# Reading a minibinder's interface with a lasso peptide B2 protein

The binder covers a surface of strands flanked by helices and loops on its target, the lasso peptide biosynthesis B2 protein from Lachnospiraceae. Every structure and binding effect here is computed rather than measured.

Target sequence: MNVVNFFKINPNKKMTLAIYGLTAFYRAQMLLIPSKKLEQHWGDKGVESPEEDTREHYWYAYCVSCEVNRIADKTPWESKCLVRALTARFLLHRKSILTTMYLGVGKDEQGSMIAHAWLRCGDKYVTGGDGSSYATVAKFCM

Starting minibinder, 63 residues: QSEFKKKFDKFIDLVKEQAKKGKKPSKEADELFAELAEQSPDFAELLGENTDIVIMLFKMKNQ

Here is the predicted structure of the unmutated complex.
């Protein structure tokens, strides 16, 4: 067995299917569930996850980050920052990896208000960047 | 209470109304947002007490 053939076996096929399903689920949840009830499932409000984590957790978070962003660009349903953060958070949570999801507000280039969501694991940002352009309004640890 | 509270309440009402209609934020809503943010260092914290409003913003512009 050569190395090229080994890497052609996609160990992430299950993760790919899960991400398609999760992004669809969270998008549907946003459309169907009242805003007041959505945050009940987002973990501990006002709590932050640890500022450091293990190398093994960072590797998995990196894989999740790459796959979530890649697949979310391809879905026929809108899979933007909140859906991406929730999807990545779910995958990390299943591996007992703590995260903080941030919600923030800011302005776009036209001066119009926008909301943003981003996810942190240890000292790494998984989806949505580092939020430096936004004022944090809420945070959730899970 | 203060003029800030009146502006904040008006902003909240506008966001709720516009989110129900599925529209982009109006120019009036954007102007109130900017004014409130400049007038109070606590504006983000106040929005955090009304997370449902922040979620409505995700439903409006980013959708």
């Amino acid at each position: 067995m050569n190395v090229v053939n080994f890497f052609k076996i996609n160990p992430n096929k299950k993760m790919t299917l899960a991400i398609y399903g999760l992004t669809a689920f969270y998008r549907a949840q946003m459309l169907l569930i009242p805003s007041k009830k959505l945050e009940q499932h987002w973990g501990d409000k006002g709590v932050e996850s640890p500022e450091e984590d293990t190398r093994e957790h960072y590797w998995y978070a990196y894989c999740v980050s790459c796959e979530v962003n890649r697949i979310a660009d391809k879905t026929p349903w809108e899979s933007k920052c909140l859906v991406r953060a929730l999807t990545a958070r779910f995958l990390l949570h299943r591996k007992s990896i703590l995260t903080t999801m941030y919600l923030g507000v800011g302005k776009d280039e036209q001066g119009s208000m926008i909301a943003h969501a981003w996810l942190r694991c240890g000292d790494k940002y998984v989806t949505g960047g580092d939020g430096s352009s936004y004022a944090t309004v809420a945070k959730f640890c899970m | 209470q203060s003029e800030f509270k009146k502006k904040f309440d008006k902003f909240i009402d506008l966001v709720k109304e516009q989110a129900k209609k599925g529209k982009k934020p109006s120019k009036e809503a954007d102007e109130l947002f900017a004014e409130l943010a400049e007038q109070s260092p606590d504006f983000a914290e106040l929005l955090g007490e009304n997370t449902d409003i922040v979620i409505m913003l995700f439903k409006m512009k980013n959708q």

The target's strands present Val105, Met113 and Val137, and one of its helices presents Ser35 and Glu39. Below, residues belong to the binder unless marked as the target's. Each design is made from, and compared with, the best so far: the incumbent.

## Around the target's strands

My budget covers only designs predicted to improve binding. Does p.Ser40Gln qualify?

It qualifies; predicted binding goes up, and this becomes the incumbent. Loop residue Ser40 has no stable contact, whereas the longer glutamine just reaches target Ala135. So faint a contact hardly explains the gain.

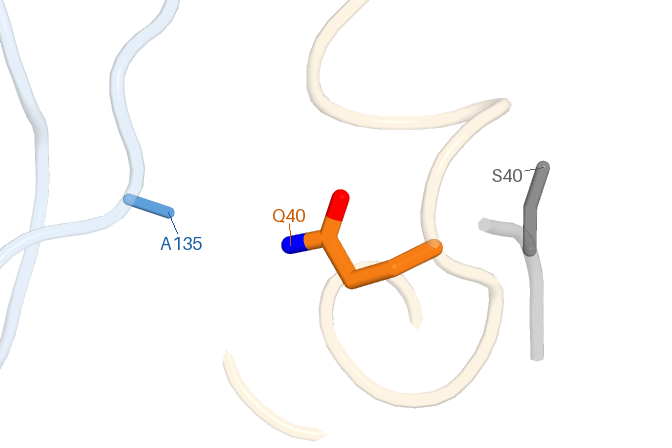
p.Ser40Gln beside target Ala135, with the old side chain gray, the new one orange and target residues blue. Dashes in these pictures mark polar contacts in a single prediction; the text counts only contacts that most of the models share.

Does p.Ala34Ser/p.Lys61Tyr strengthen or weaken the complex?

It weakens the modelled complex. Ser34 in helix 2 gains a hydrogen bond to target Lys107, and Tyr61 in helix 4 gains one to the target's Met113 backbone. However, Leu57 leaves target Ala115 and Lys59 loses its bond to target Ser35, which may outweigh the additions.

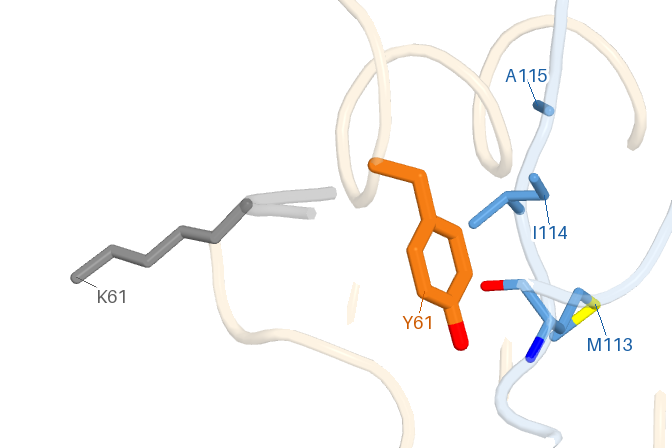
p.Lys61Tyr beside target Met113, Ile114 and Ala115.

## Target Met113 and the flanking helix

Is p.Phe11Arg/p.Asp52Ala expected to bind less well than the incumbent?

Yes, far weaker binding is expected. In helix 1, arginine gives up Phe11's packing against target Met113; in helix 4, alanine loses Asp52's fit against target Ser35 and Lys36. The binder shifts, bringing Phe43 onto target Met113 while Pro25 leaves it. Either substitution could be responsible.

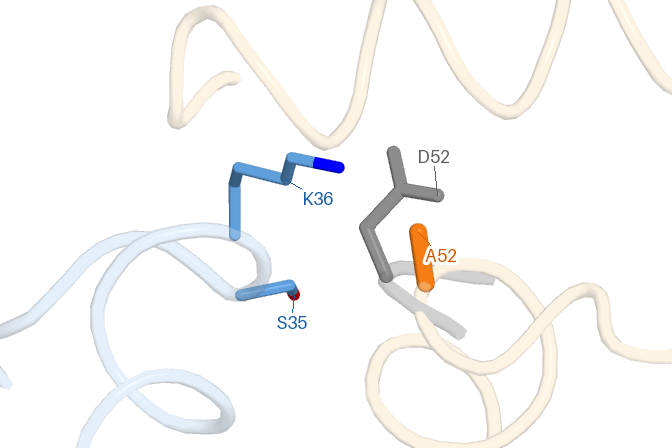
p.Asp52Ala beside target Ser35 and Lys36.

My supervisor wants this checked: is p.Glu17Asp/p.Thr51Val predicted to be a better binder than the incumbent?

Yes, it is predicted to be better, and both substitutions carry forward. Position 17 in helix 1 stays off the interface. In helix 4, Val51 gives up threonine's hydrogen bonds to target Glu39 and Lys45 but still rests against that glutamate. Elsewhere, Lys61 gains a salt bridge to target Asp108, which may help; neither substitution can be credited alone.

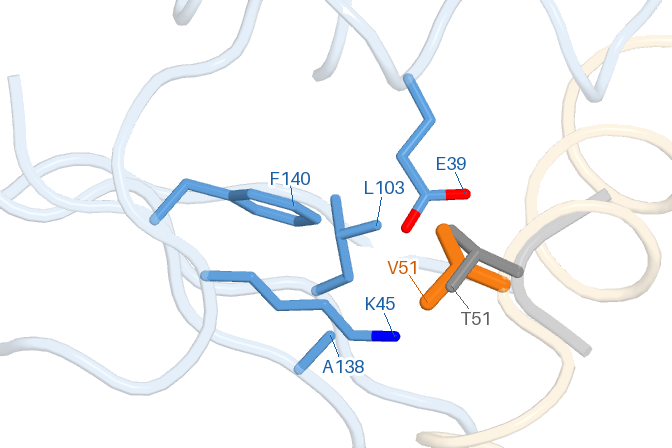
p.Thr51Val among target Glu39, Lys45, Leu103 and Phe140.

If I can afford only improvements, does p.Phe33His/p.Ala44Gly qualify?

It doesn't; predicted binding falls sharply, and the binder cannot be placed reliably. Phe33 in helix 2 had covered target Val105, Gly106, Lys107 and Met113, while Ala44 in helix 3 grazed target Thr136 and Val137. Histidine's polarity and glycine's tendency to loosen helices could both contribute.

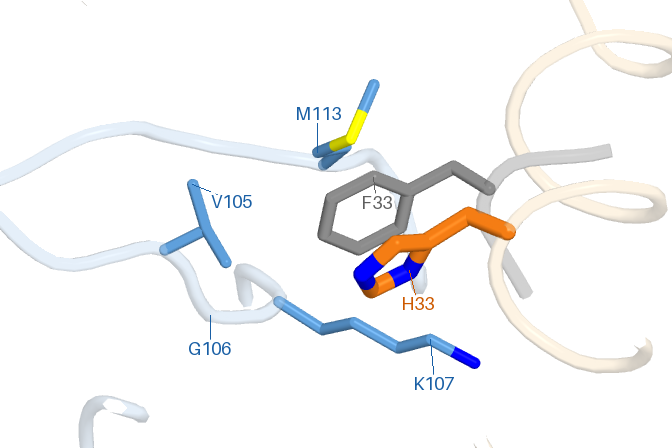
p.Phe33His with target Val105, Gly106, Lys107 and Met113.

Is the modelled complex stronger or weaker with p.Phe11Val/p.Ile55Thr?

Much weaker, by prediction, with no dependable bound arrangement. Valine may be too short to replace Phe11 against target Met113. Threonine adds polarity in helix 4, where Ile55 had met target Ser35, Leu38, Glu39 and Trp42. This design cannot separate the effects.

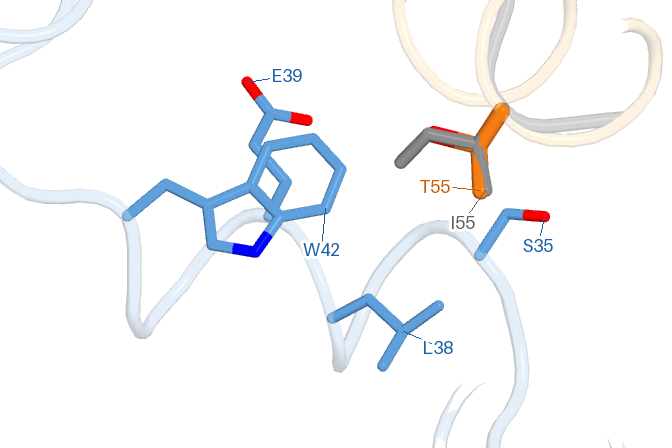
p.Ile55Thr with target Ser35, Leu38, Glu39 and Trp42.

Is poorer binding to be expected from p.Asp9Leu/p.Leu57Ile?

No; better binding is predicted, and this becomes the incumbent. Position 9 in helix 1 makes no lasting contact either way. In helix 4, Leu57 touched only target Met113, whereas Ile57 also meets target Ile114 and Ala115, and Met56 now settles against target Ser35. Isoleucine's branching may suit this strand, though Leu9 could help by favoring a helix.

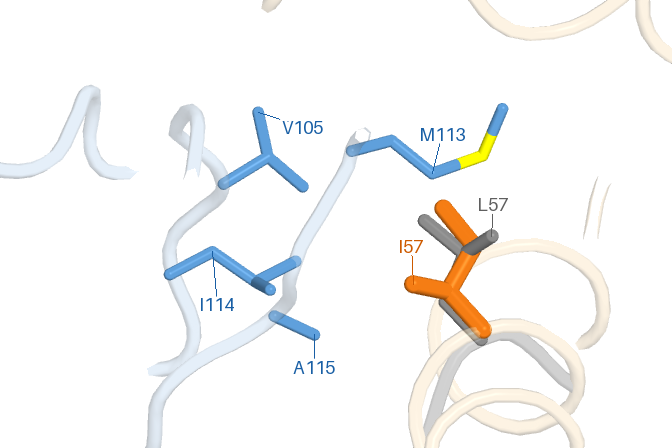
p.Leu57Ile beside target Met113, Ile114 and Ala115.

Could you check for my supervisor whether p.Phe33Ile/p.Ile57Tyr beats the incumbent?

No, it is a far poorer binder in the prediction. Of Phe33's partners, Ile33 keeps only target Met113, and Tyr57 merely skims the strand that Ile57 fitted. Phe11 and Pro25 also lose target Met113. Ring and branched side chains apparently cannot trade places here.

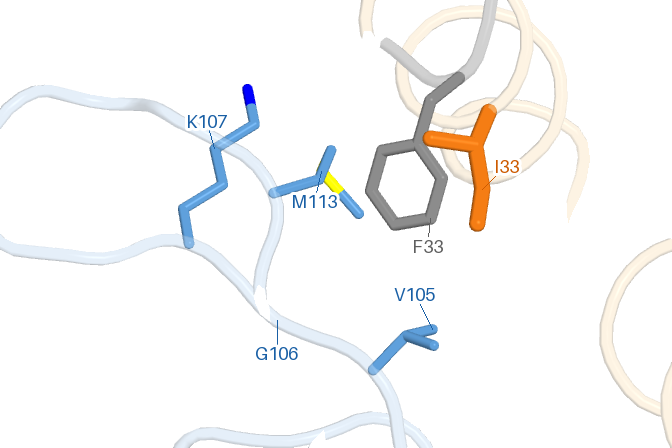
p.Phe33Ile with target Val105, Gly106, Lys107 and Met113.

With funds only for designs predicted to bind more tightly, should I order p.Val15Glu?

No; computed binding drops steeply. Val15 in helix 1 only brushes target Met113, and glutamate loses even that. Pro25's packing and Asp30's hydrogen bond to that methionine's backbone go too, suggesting that a charge here unsettles the surrounding hydrophobic cluster.

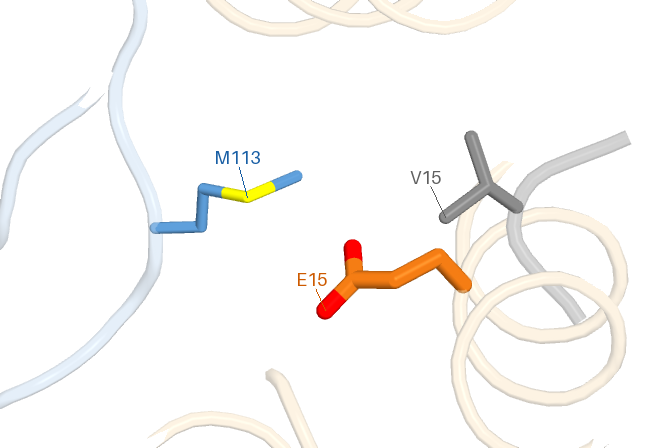
p.Val15Glu near target Met113.

## Charged and polar contacts

Does p.Gly48Asp strengthen or weaken the complex?

It does neither in the model, so Gly48 stays. This helix 3 position keeps its backbone hydrogen bond to target Lys45, adds a salt bridge to it and meets target Val137. Val54 loses its own contact with that valine, perhaps cancelling the benefit.

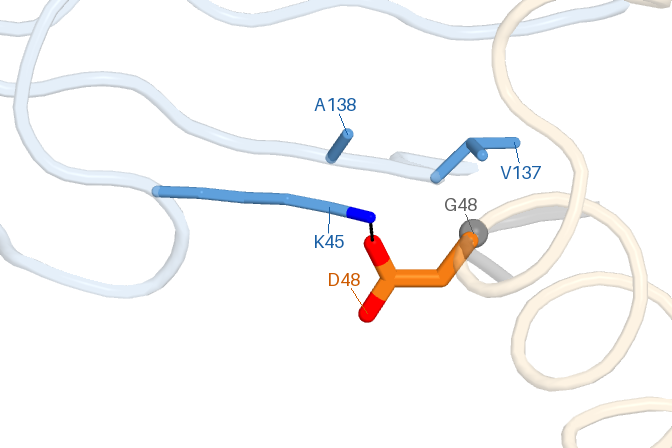
p.Gly48Asp beside target Lys45, Val137 and Ala138.

Is weaker binding expected from p.Phe33His/p.Lys61Asp?

Yes, weaker binding is predicted. His33 retains phenylalanine's partners, but Asp61 loses lysine's salt bridge to target Asp108 and hydrogen bond to target Ser112. The neighboring Asn62 and Gln63 also lose contacts. Charge reversal is a plausible cause, although histidine may share the blame.

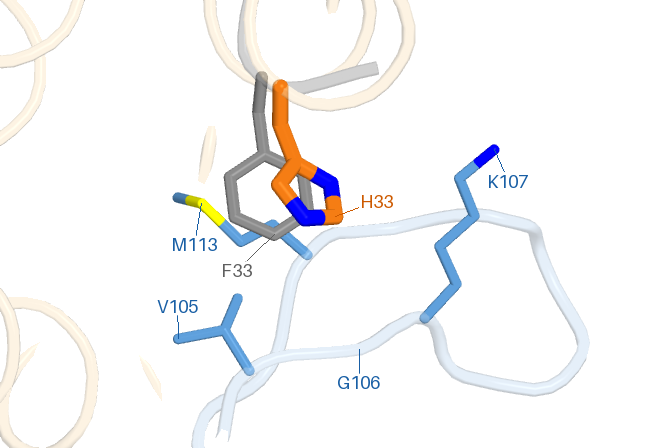
p.Phe33His beside target Val105, Gly106, Lys107 and Met113.

My supervisor asks: is p.Asp52Glu computed to make a better binder?

No, the two are predicted to be on par, and Asp52 stays. Glutamate keeps the negative charge and lies against the same target residues, Ser35 and Lys36, so its extra length seems to add nothing.

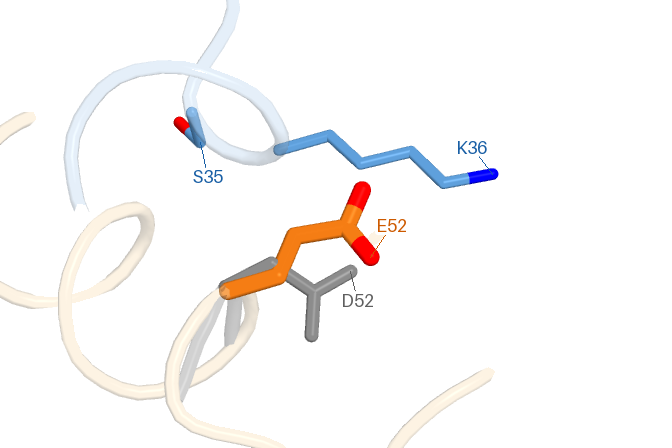
p.Asp52Glu beside target Ser35 and Lys36.

## Hydrophobic contacts

Does p.Phe11Asp earn a place in a budget reserved for improvements?

It doesn't; predicted binding goes down greatly. Aspartate loses the ring's contact with target Met113, Pro25 and Asp30 let go of that residue too, and Phe33 leaves target Val105. This lone substitution suggests that Phe11 supports the whole patch.

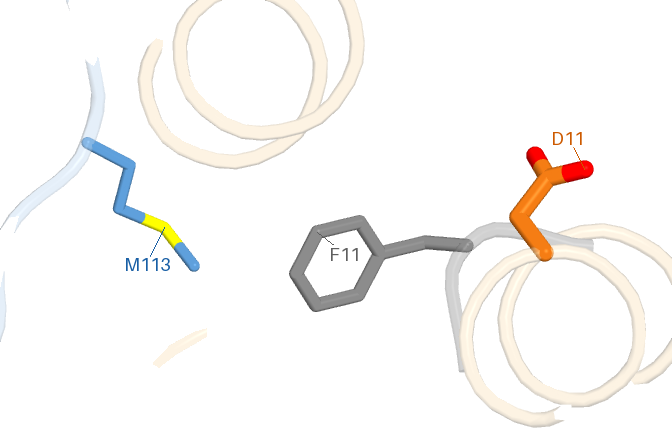
p.Phe11Asp near target Met113.

Does p.Ile55Ala tighten or loosen the complex?

Neither, by prediction, so Ile55 remains. Alanine keeps target Ser35 but no longer reaches target Leu38 or Trp42. Val51 picks up the tryptophan, which may compensate.

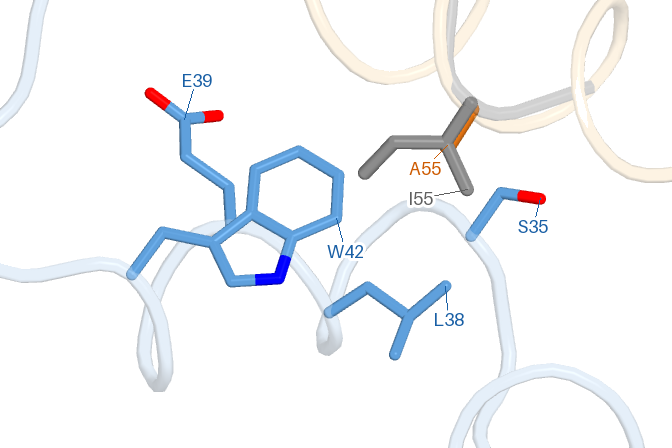
p.Ile55Ala with target Ser35, Leu38, Glu39 and Trp42.

Would p.Leu47Tyr/p.Ile57Lys be expected to bind less well than the incumbent?

Yes, much weaker binding is predicted, and no trustworthy complex emerges. Leu47 in helix 3 had nestled against target Val105 and Val137, where tyrosine may be too bulky. Lysine brings charge to Ile57's nonpolar site along target Met113 to Ala115. Either could disrupt the fit.

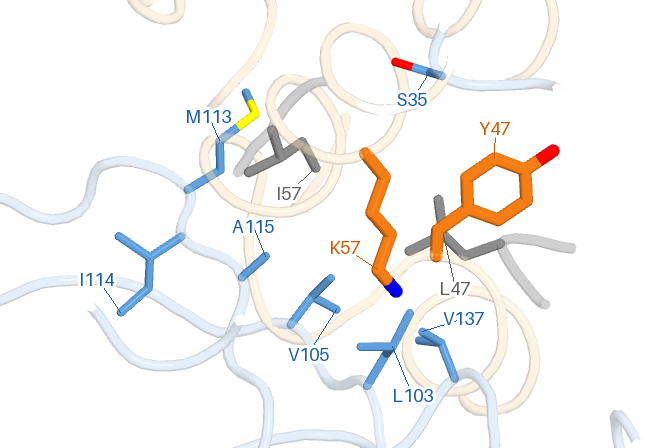
p.Leu47Tyr/p.Ile57Lys laid onto the incumbent's pose, with target Val105, Met113, Ala115 and Val137.

Please help me answer my supervisor: is p.Phe11Arg/p.Ala44Leu better than the incumbent?

No, it is computed to be far poorer. Leu44 gains packing against target Ala135 and Val137, but Arg11, Pro25 and Asp30 all lose contacts with target Met113. Every tested design that replaces Phe11 fares much worse, pointing to the missing ring.

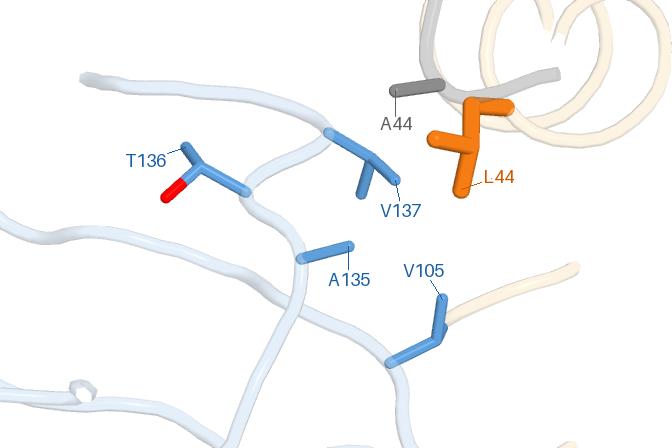
p.Ala44Leu beside target Ala135, Thr136 and Val137.

## The whole interface

The best design carries p.Asp9Leu/p.Glu17Asp/p.Ser40Gln/p.Thr51Val/p.Leu57Ile. It is predicted to bind far better than the start, with a confidently modelled interface.

Its sequence: QSEFKKKFLKFIDLVKDQAKKGKKPSKEADELFAELAEQQPDFAELLGENVDIVIMIFKMKNQ

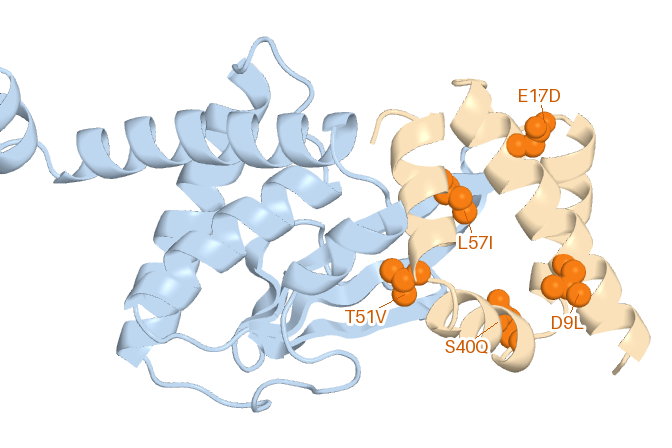
The final complex, with the target pale blue, the binder pale orange and side chains that differ from the start as orange spheres.

The predictions favor a hydrophobic enclosure for target Met113: phenylalanines at binder positions 11 and 33, Pro25 and a branched aliphatic residue at 57, with nonpolar Val15 nearby and Asp30 supplying hydrogen bonds. Leu47 and Val54 cover the adjoining strand surface, and positive Lys61 pairs with target Asp108. Phe58 lies against target Leu82, Leu103 and Ala115, and Lys59 bonds to target Ser35, though neither position was varied.

Binder positions 48, 52 and 55 each tolerate a substitution without predicted gain, and 51 can do without its hydroxyl. The predictions disfavor charge at 11 or 15 and, less certainly because the substitutions came in pairs, replacing Phe33, tyrosine at 47, tyrosine or lysine at 57, and an acid at 61. They favor preserving the packing around target Met113 over adding polar contacts at its expense.